Student: The target is the glutaredoxin-like protein NrdH from Bacilli: MVTVFSKNNCMQCNMVKKWLADKAVQFKEINIDDEPQYIEQIKAMGFMAAPIIVKDEVSFSGFRPAELAKLV

The starting minibinder is: DKLKEIFKKEQDATEKFFDVADEVIELTKDEELKRQVESFGKKYVYLSDIFGSDKYKKVDSRKLRRDLRKFIKEFKKLRRILRDIAKKLSQ

This is the structural model for those sequences.
Amino acid sequence: MVTVFSKNNCMQCNMVKKWLADKAVQFKEINIDDEPQYIEQIKAMGFMAAPIIVKDEVSFSGFRPAELAKLV
Amino acid sequence: DKLKEIFKKEQDATEKFFDVADEVIELTKDEELKRQVESFGKKYVYLSDIFGSDKYKKVDSRKLRRDLRKFIKEFKKLRRILRDIAKKLSQ
Repeated sequence: MVTVFSKNNCMQCNMVKKWLADKAVQFKEINIDDEPQYIEQIKAMGFMAAPIIVKDEVSFSGFRPAELAKLV
Repeated sequence: DKLKEIFKKEQDATEKFFDVADEVIELTKDEELKRQVESFGKKYVYLSDIFGSDKYKKVDSRKLRRDLRKFIKEFKKLRRILRDIAKKLSQ
């Protein structure tokens, strides 16, 4: 299961979600503006800015099609 | 082959550009820049999909070369726009 941590008014978040939808990849979205309790978890993972994409042991931030392709 | 190599050279710079563009758009609230960058992103996804697989071997090479040239031209335009905005912000 792919998890996308997003925020409001986030250009790169929208690009990630569209990429996953176009490839028919199932994902869970957690909007950190709606659920700020996840912010500390994201920081502990070493990330500073949405979007943060997580699947199993793999994680990265930003719109990175090459990394996204590895999740399919 | 040669087109794929050209695209790979642009790929790293393009992904770093999205990070910078996201920051500039947030600071300026420039909706036109946001629309331009989003449109550019769609072109990048298209090319990334084609070059990230063997699909480029099946696509008309003239069309692919044209699409890649348009992508590079738009990327140069957007980098110039971003540089000009960053210069104004530093004044």

All structures and binding changes here are computed from modelled interfaces rather than measured.

What does the binder substitution E15D do?

Tutor: It scores above the starting design and becomes the reference, the design that further substitutions build on and are compared with. Either acid at this helix 1 position rests against target R64 and shares a backbone hydrogen bond with it. Binder D22 gains a hydrogen bond to the backbone of target M11, so the shorter side chain may help indirectly.

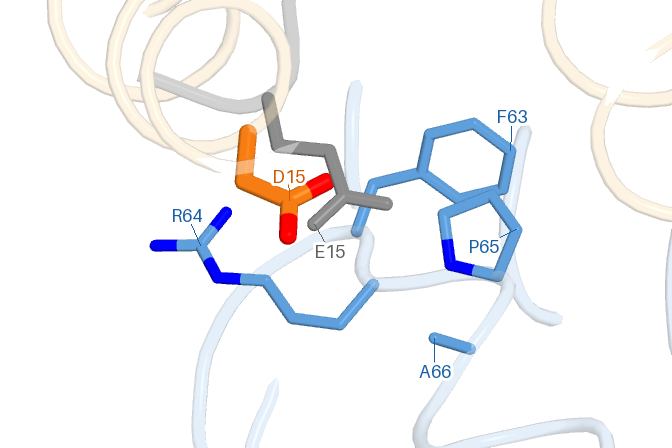
E15D is shown with the old side chain gray, the new one orange, and target F63, R64, P65 and A66 blue. Only one of the repeated predictions is pictured each time, with dashes for its possible hydrogen bonds; the description keeps to bonds found in a majority of the models.

Student: What about turning two acids into amides, with D15N/D19N?

Tutor: The predicted effect is negative. Binder N15 hydrogen-bonds to target Q12 and F63 instead of R64, while N19 keeps the bond to Q12 but cannot form the salt bridge with R64. The binder also shifts. Lost charge is a plausible cause, though the two substitutions are not separated here.

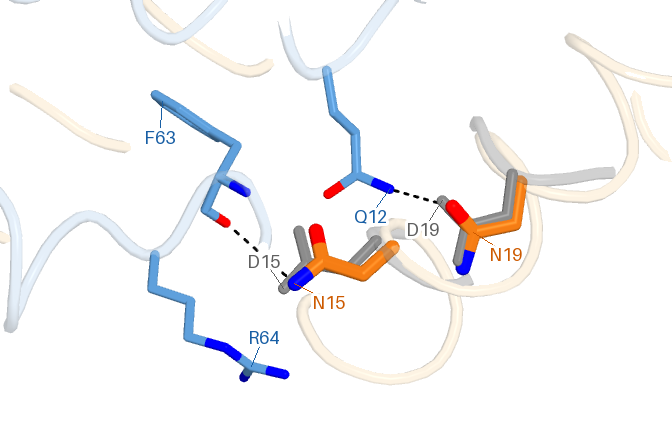
D15N/D19N is shown near target Q12, F63 and R64, with the old binder laid onto the new pose.

Student: And F18M/E38G?

Tutor: That scores far below the reference. On helix 1, binder F18 lies against target Q12, M15 and F63, and methionine misses F63. On helix 2, glycine gives up most of E38's contact with target M11. Either loss could matter.

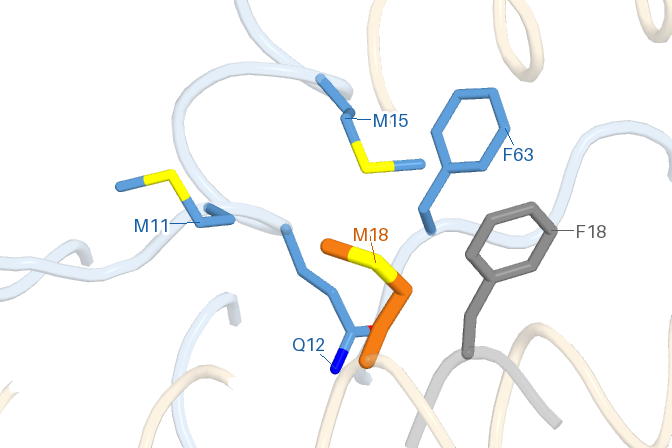
F18M is shown among target M11, Q12, M15 and F63.

Student: How does D19N/D49Y fare?

Tutor: It is expected to reduce affinity. On helix 2, Y49 trades a salt bridge with target K23 for a hydrogen bond and packing against K23 and W19. The pose shifts, and binder N19 loses the bridge to target R64 and only grazes Q12. The new packing apparently cannot make up for these losses.

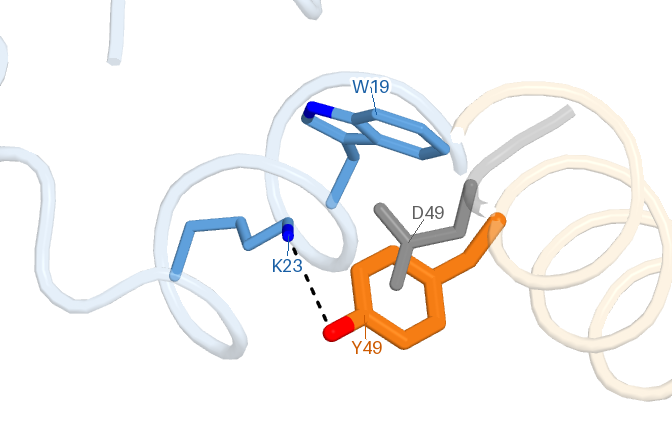
D49Y is shown beside target W19 and K23.

Student: What happens with G41L?

Tutor: The predicted effect is strongly negative. Binder G41, on helix 2, just brushes target M15. Leucine may be too bulky there, but the complex cannot be modelled reliably, so its contacts are unknown.

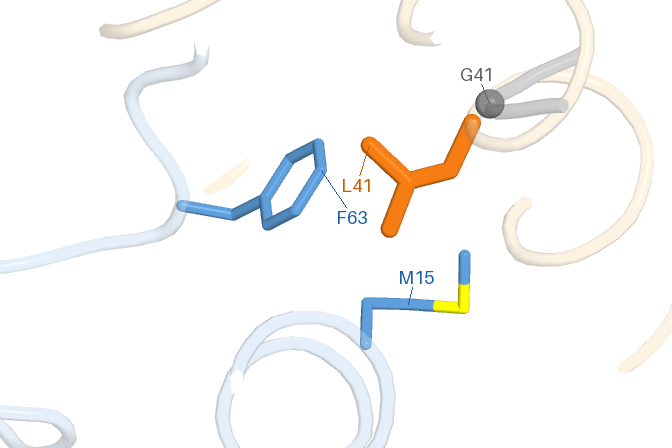
G41L is shown with target M15 and F63.

Student: What about F18I/V45G?

Tutor: It scores far below the reference. Binder I18 keeps phenylalanine's partners, although its shape differs. On helix 2, V45 nestles against target W19 and F63, whereas glycine only skims W19 and P65. Stripping that hydrophobic contact probably contributes, but this step does not isolate it.

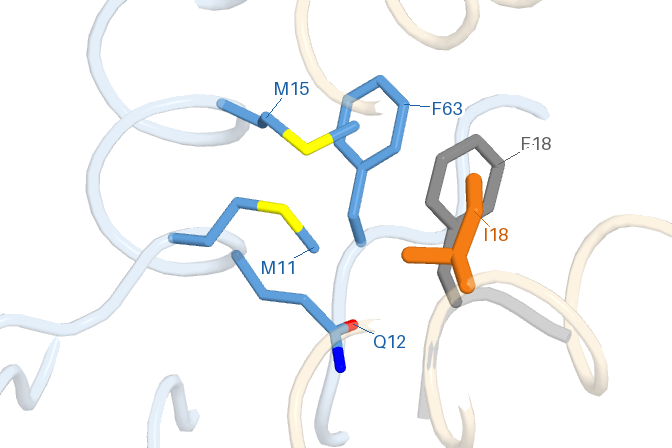
F18I is shown among target M11, Q12, M15 and F63.

Student: And D22E/S48Y?

Tutor: This pair is expected to reduce affinity. On helix 1, E22 retains aspartate's contacts with target M11 and Q12 and adds a hydrogen bond to the Q12 backbone. On helix 2, Y48 leans on target P65, which serine hardly reaches. These contacts do not explain the decline.

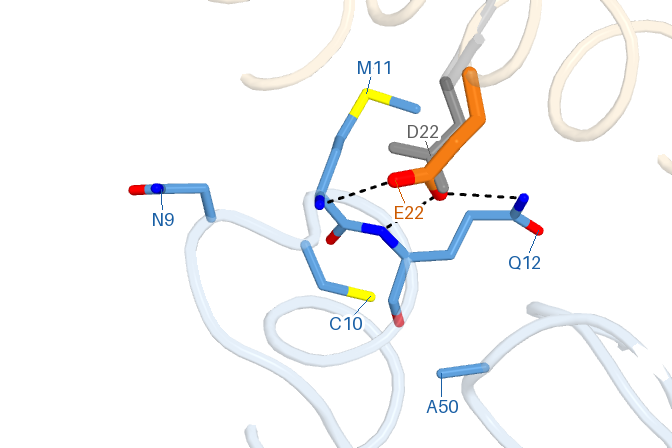
D22E is shown near target N9, C10, M11, Q12 and A50.

Student: What does D22Q do?

Tutor: Its predicted effect is positive, and it joins E15D in the reference. Binder Q22 gives up contact with target M11, stays against Q12, and hydrogen-bonds to the backbones of Q12 and A50. An amide can donate as well as accept hydrogen bonds, which may suit this site better than either acid.

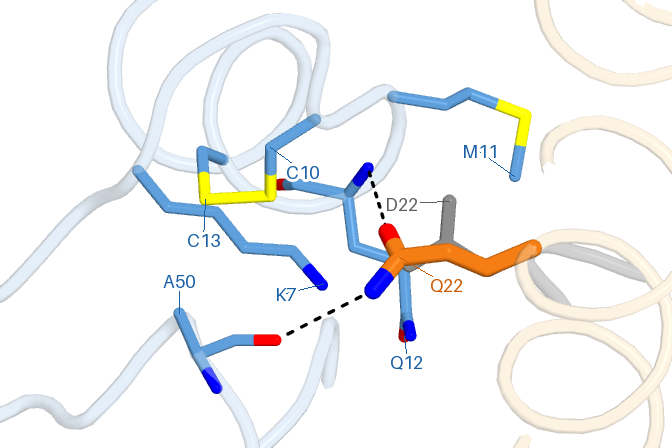
D22Q is shown near target K7, C10, M11, Q12, C13 and A50.

Student: How about D19E?

Tutor: It is expected to reduce affinity sharply. The charge is unchanged, yet binder E19 loses both the salt bridge to target R64 and the hydrogen bond to Q12. Binder D15 also lets go of R64. The site seems to need aspartate's shorter reach.

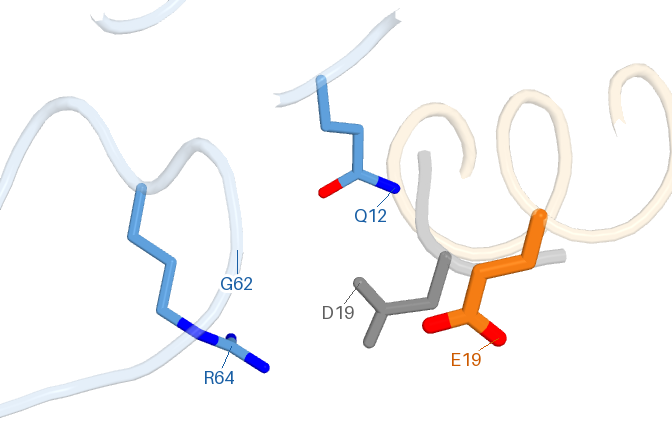
D19E is shown with target Q12, G62 and R64.

Student: And V45A/S48H?

Tutor: That scores below the reference. Binder H48 settles against target P65 and A66, but A45 makes only faint contact with target W19 and F63. As with glycine, a smaller residue at position 45 may leave this aromatic patch poorly covered.

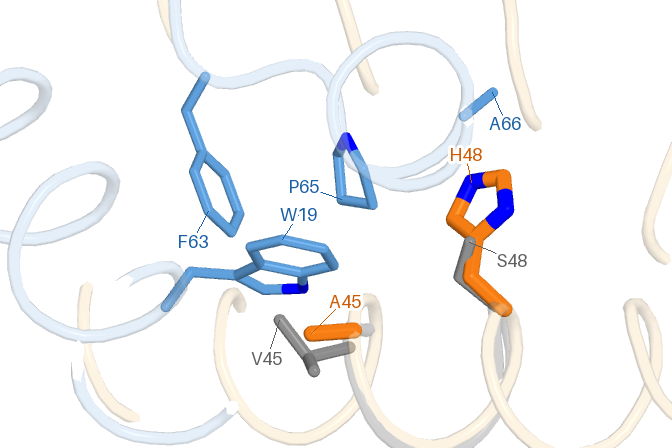
V45A/S48H is shown with target W19, F63, P65 and A66.

Student: What does K77E change?

Tutor: The predicted effect is about neutral, so it is not kept. Neither residue at this helix 4 position makes lasting contact with the target, which probably explains why reversing the charge matters so little.

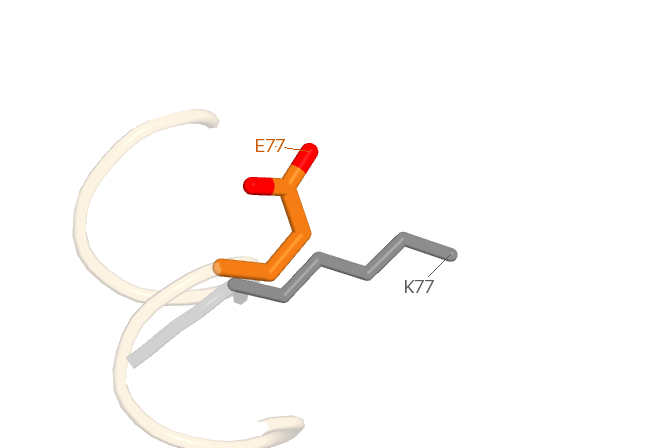
K77E is shown with no target residue close enough to draw.

Student: What about K34E/S61K?

Tutor: It is expected to enhance affinity, and both substitutions enter the reference. On helix 2, E34 rests against target M11, which lysine only grazes. On helix 4, position 61 has no stable target contact before or after. Neither substitution can be credited alone.

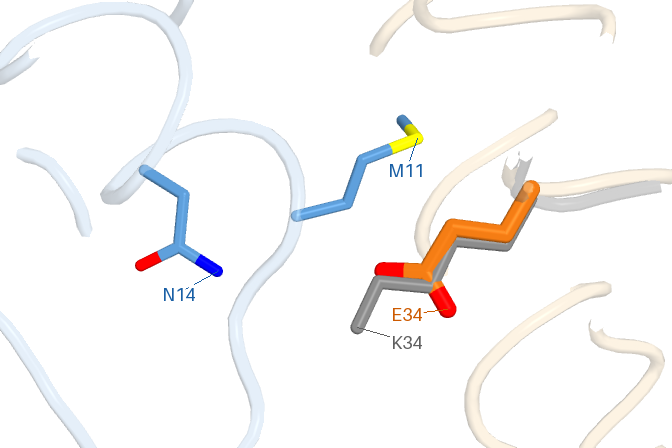
K34E is shown beside target M11 and N14.

Student: And S48H by itself?

Tutor: It scores about level with the reference, so serine stays. Histidine adds packing against target P65 and A66 without apparent benefit. That points to V45A as the likely liability in the earlier pair, although the reference has since changed.

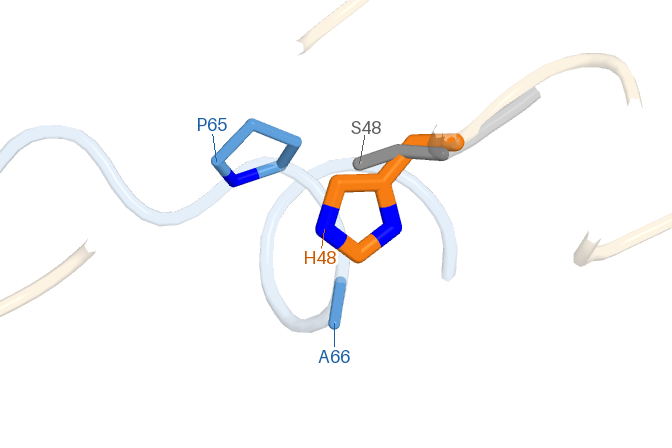
S48H is shown beside target P65 and A66.

Student: How does K42G fare?

Tutor: Affinity is expected to stay about the same, and the substitution is left out. Binder K42, on helix 2, only brushes target K18, so glycine has little contact to lose.

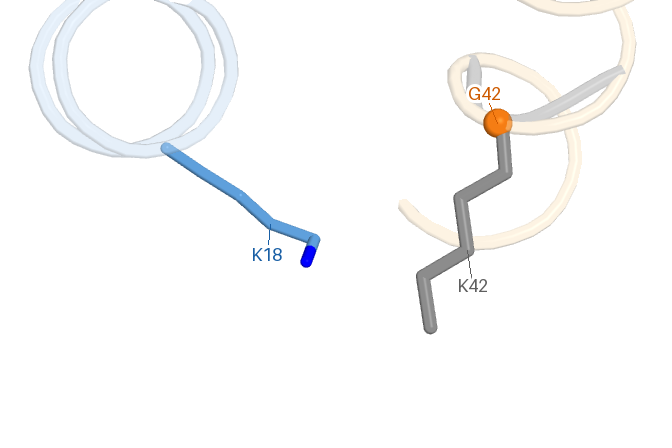
K42G is shown near target K18.

Student: What about G41F?

Tutor: It scores far below the reference. The ring presses against target M15 and F63, which glycine scarcely meets, but binder E34 loses target M11 and binder V45 loses target W19. Together with G41L, this suggests that bulk here disturbs how helix 2 sits.

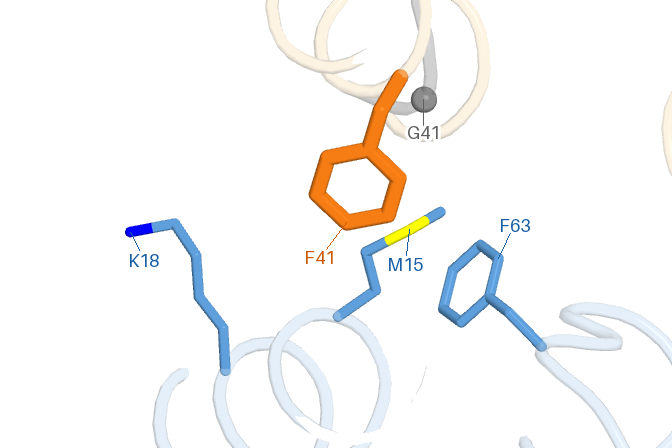
G41F is shown with target M15, K18 and F63.

Student: And E34V?

Tutor: The predicted effect is roughly neutral, and E34 stays. Valine loses the packing against target M11 at no clear cost, so that contact is a doubtful explanation for the gain from K34E/S61K.

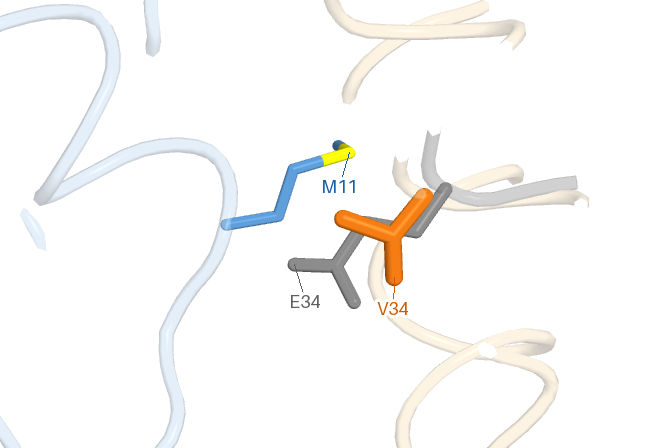
E34V is shown near target M11.

Student: What does F18L do?

Tutor: It is expected to reduce affinity greatly. Leucine keeps contact with target Q12 but loses M15 and F63. Being hydrophobic seems insufficient here, where phenylalanine's broad, flat ring probably fits better.

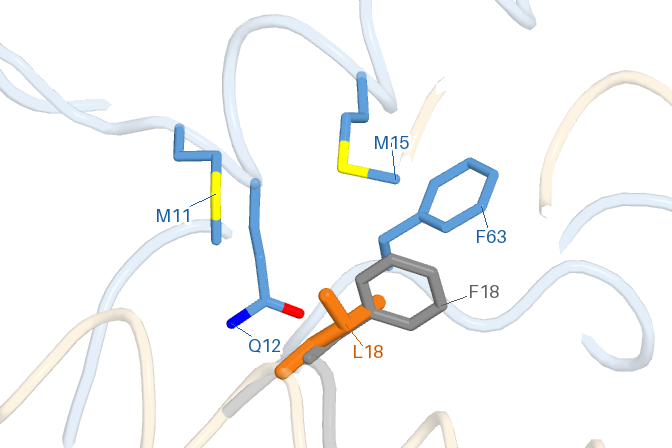
F18L is shown among target M11, Q12, M15 and F63.

Student: How about D19N alone?

Tutor: The predicted effect is strongly negative. Binder N19 still hydrogen-bonds to target Q12 but loses the salt bridge with R64. Binder D15 forms its own bridge to R64, apparently without compensating, and binder I25 and E34 lose target M11. Alongside D19E, this suggests that position 19 needs both charge and short length.

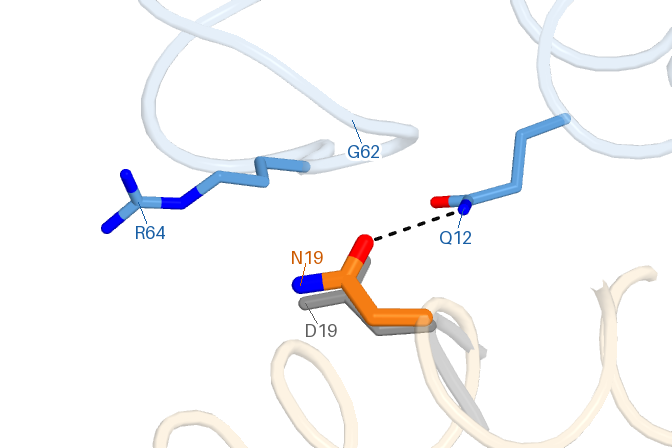
D19N is shown with target Q12, G62 and R64.

Student: And F18I alone?

Tutor: It scores below the reference. Here isoleucine holds on to target Q12 but not M15 or F63. The drop is smaller than for F18I/V45G, which fits V45G adding harm, though the references differ.

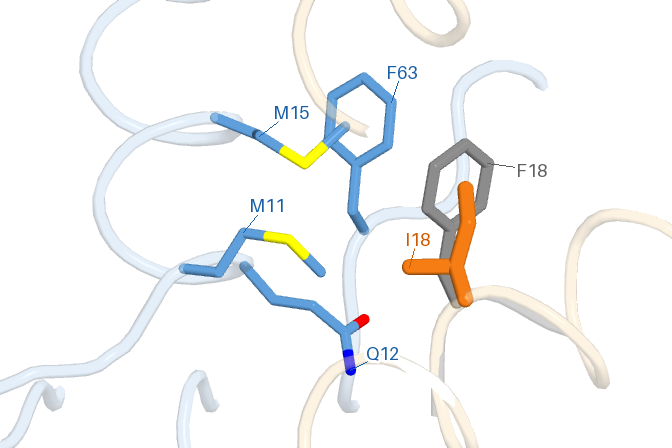
F18I is shown near target M11, Q12, M15 and F63.

Student: Which design comes out best overall?

Tutor: The one carrying E15D/D22Q/K34E/S61K, which scores far above the start and has a confidently predicted interface. Its sequence is: DKLKEIFKKEQDATDKFFDVAQEVIELTKDEELERQVESFGKKYVYLSDIFGSDKYKKVDKRKLRRDLRKFIKEFKKLRRILRDIAKKLSQ

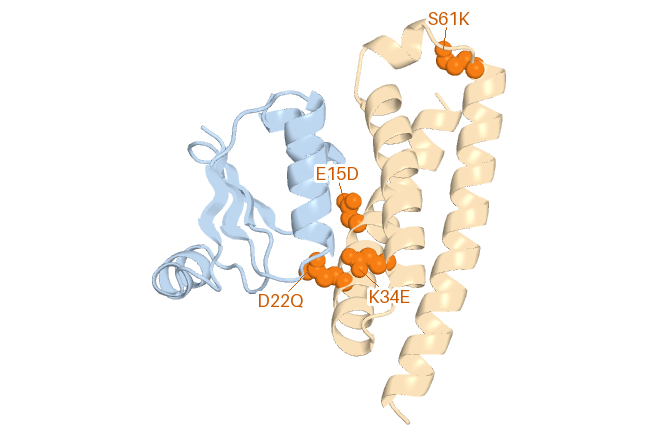
The whole final complex is shown with the target pale blue, the binder pale orange and the side chains that differ from the start as orange spheres.

Student: What does this target want from a binder?

Tutor: The predictions favor an interface built from helices 1 and 2. On helix 1, they favor phenylalanine at 18 against target Q12, M15 and F63, aspartates at 15 and 19 beside target R64, and glutamine at 22 reaching the backbones of target Q12 and A50. On helix 2, they favor glycine at 41 and valine at 45, the latter covering target W19 and F63.

Around this core, binder I25 and V37 meet target M11, binder Y44 meets target P65, and binder E26 and D49 form salt bridges with target K7 and K23, respectively, though none of these is varied alone. Binder positions 34, 42, 48 and 77 each tolerate the single substitution tried.

The predictions argue against bulk at 41, shrinking 45, replacing the ring at 18, and lengthening or neutralizing the acid at 19.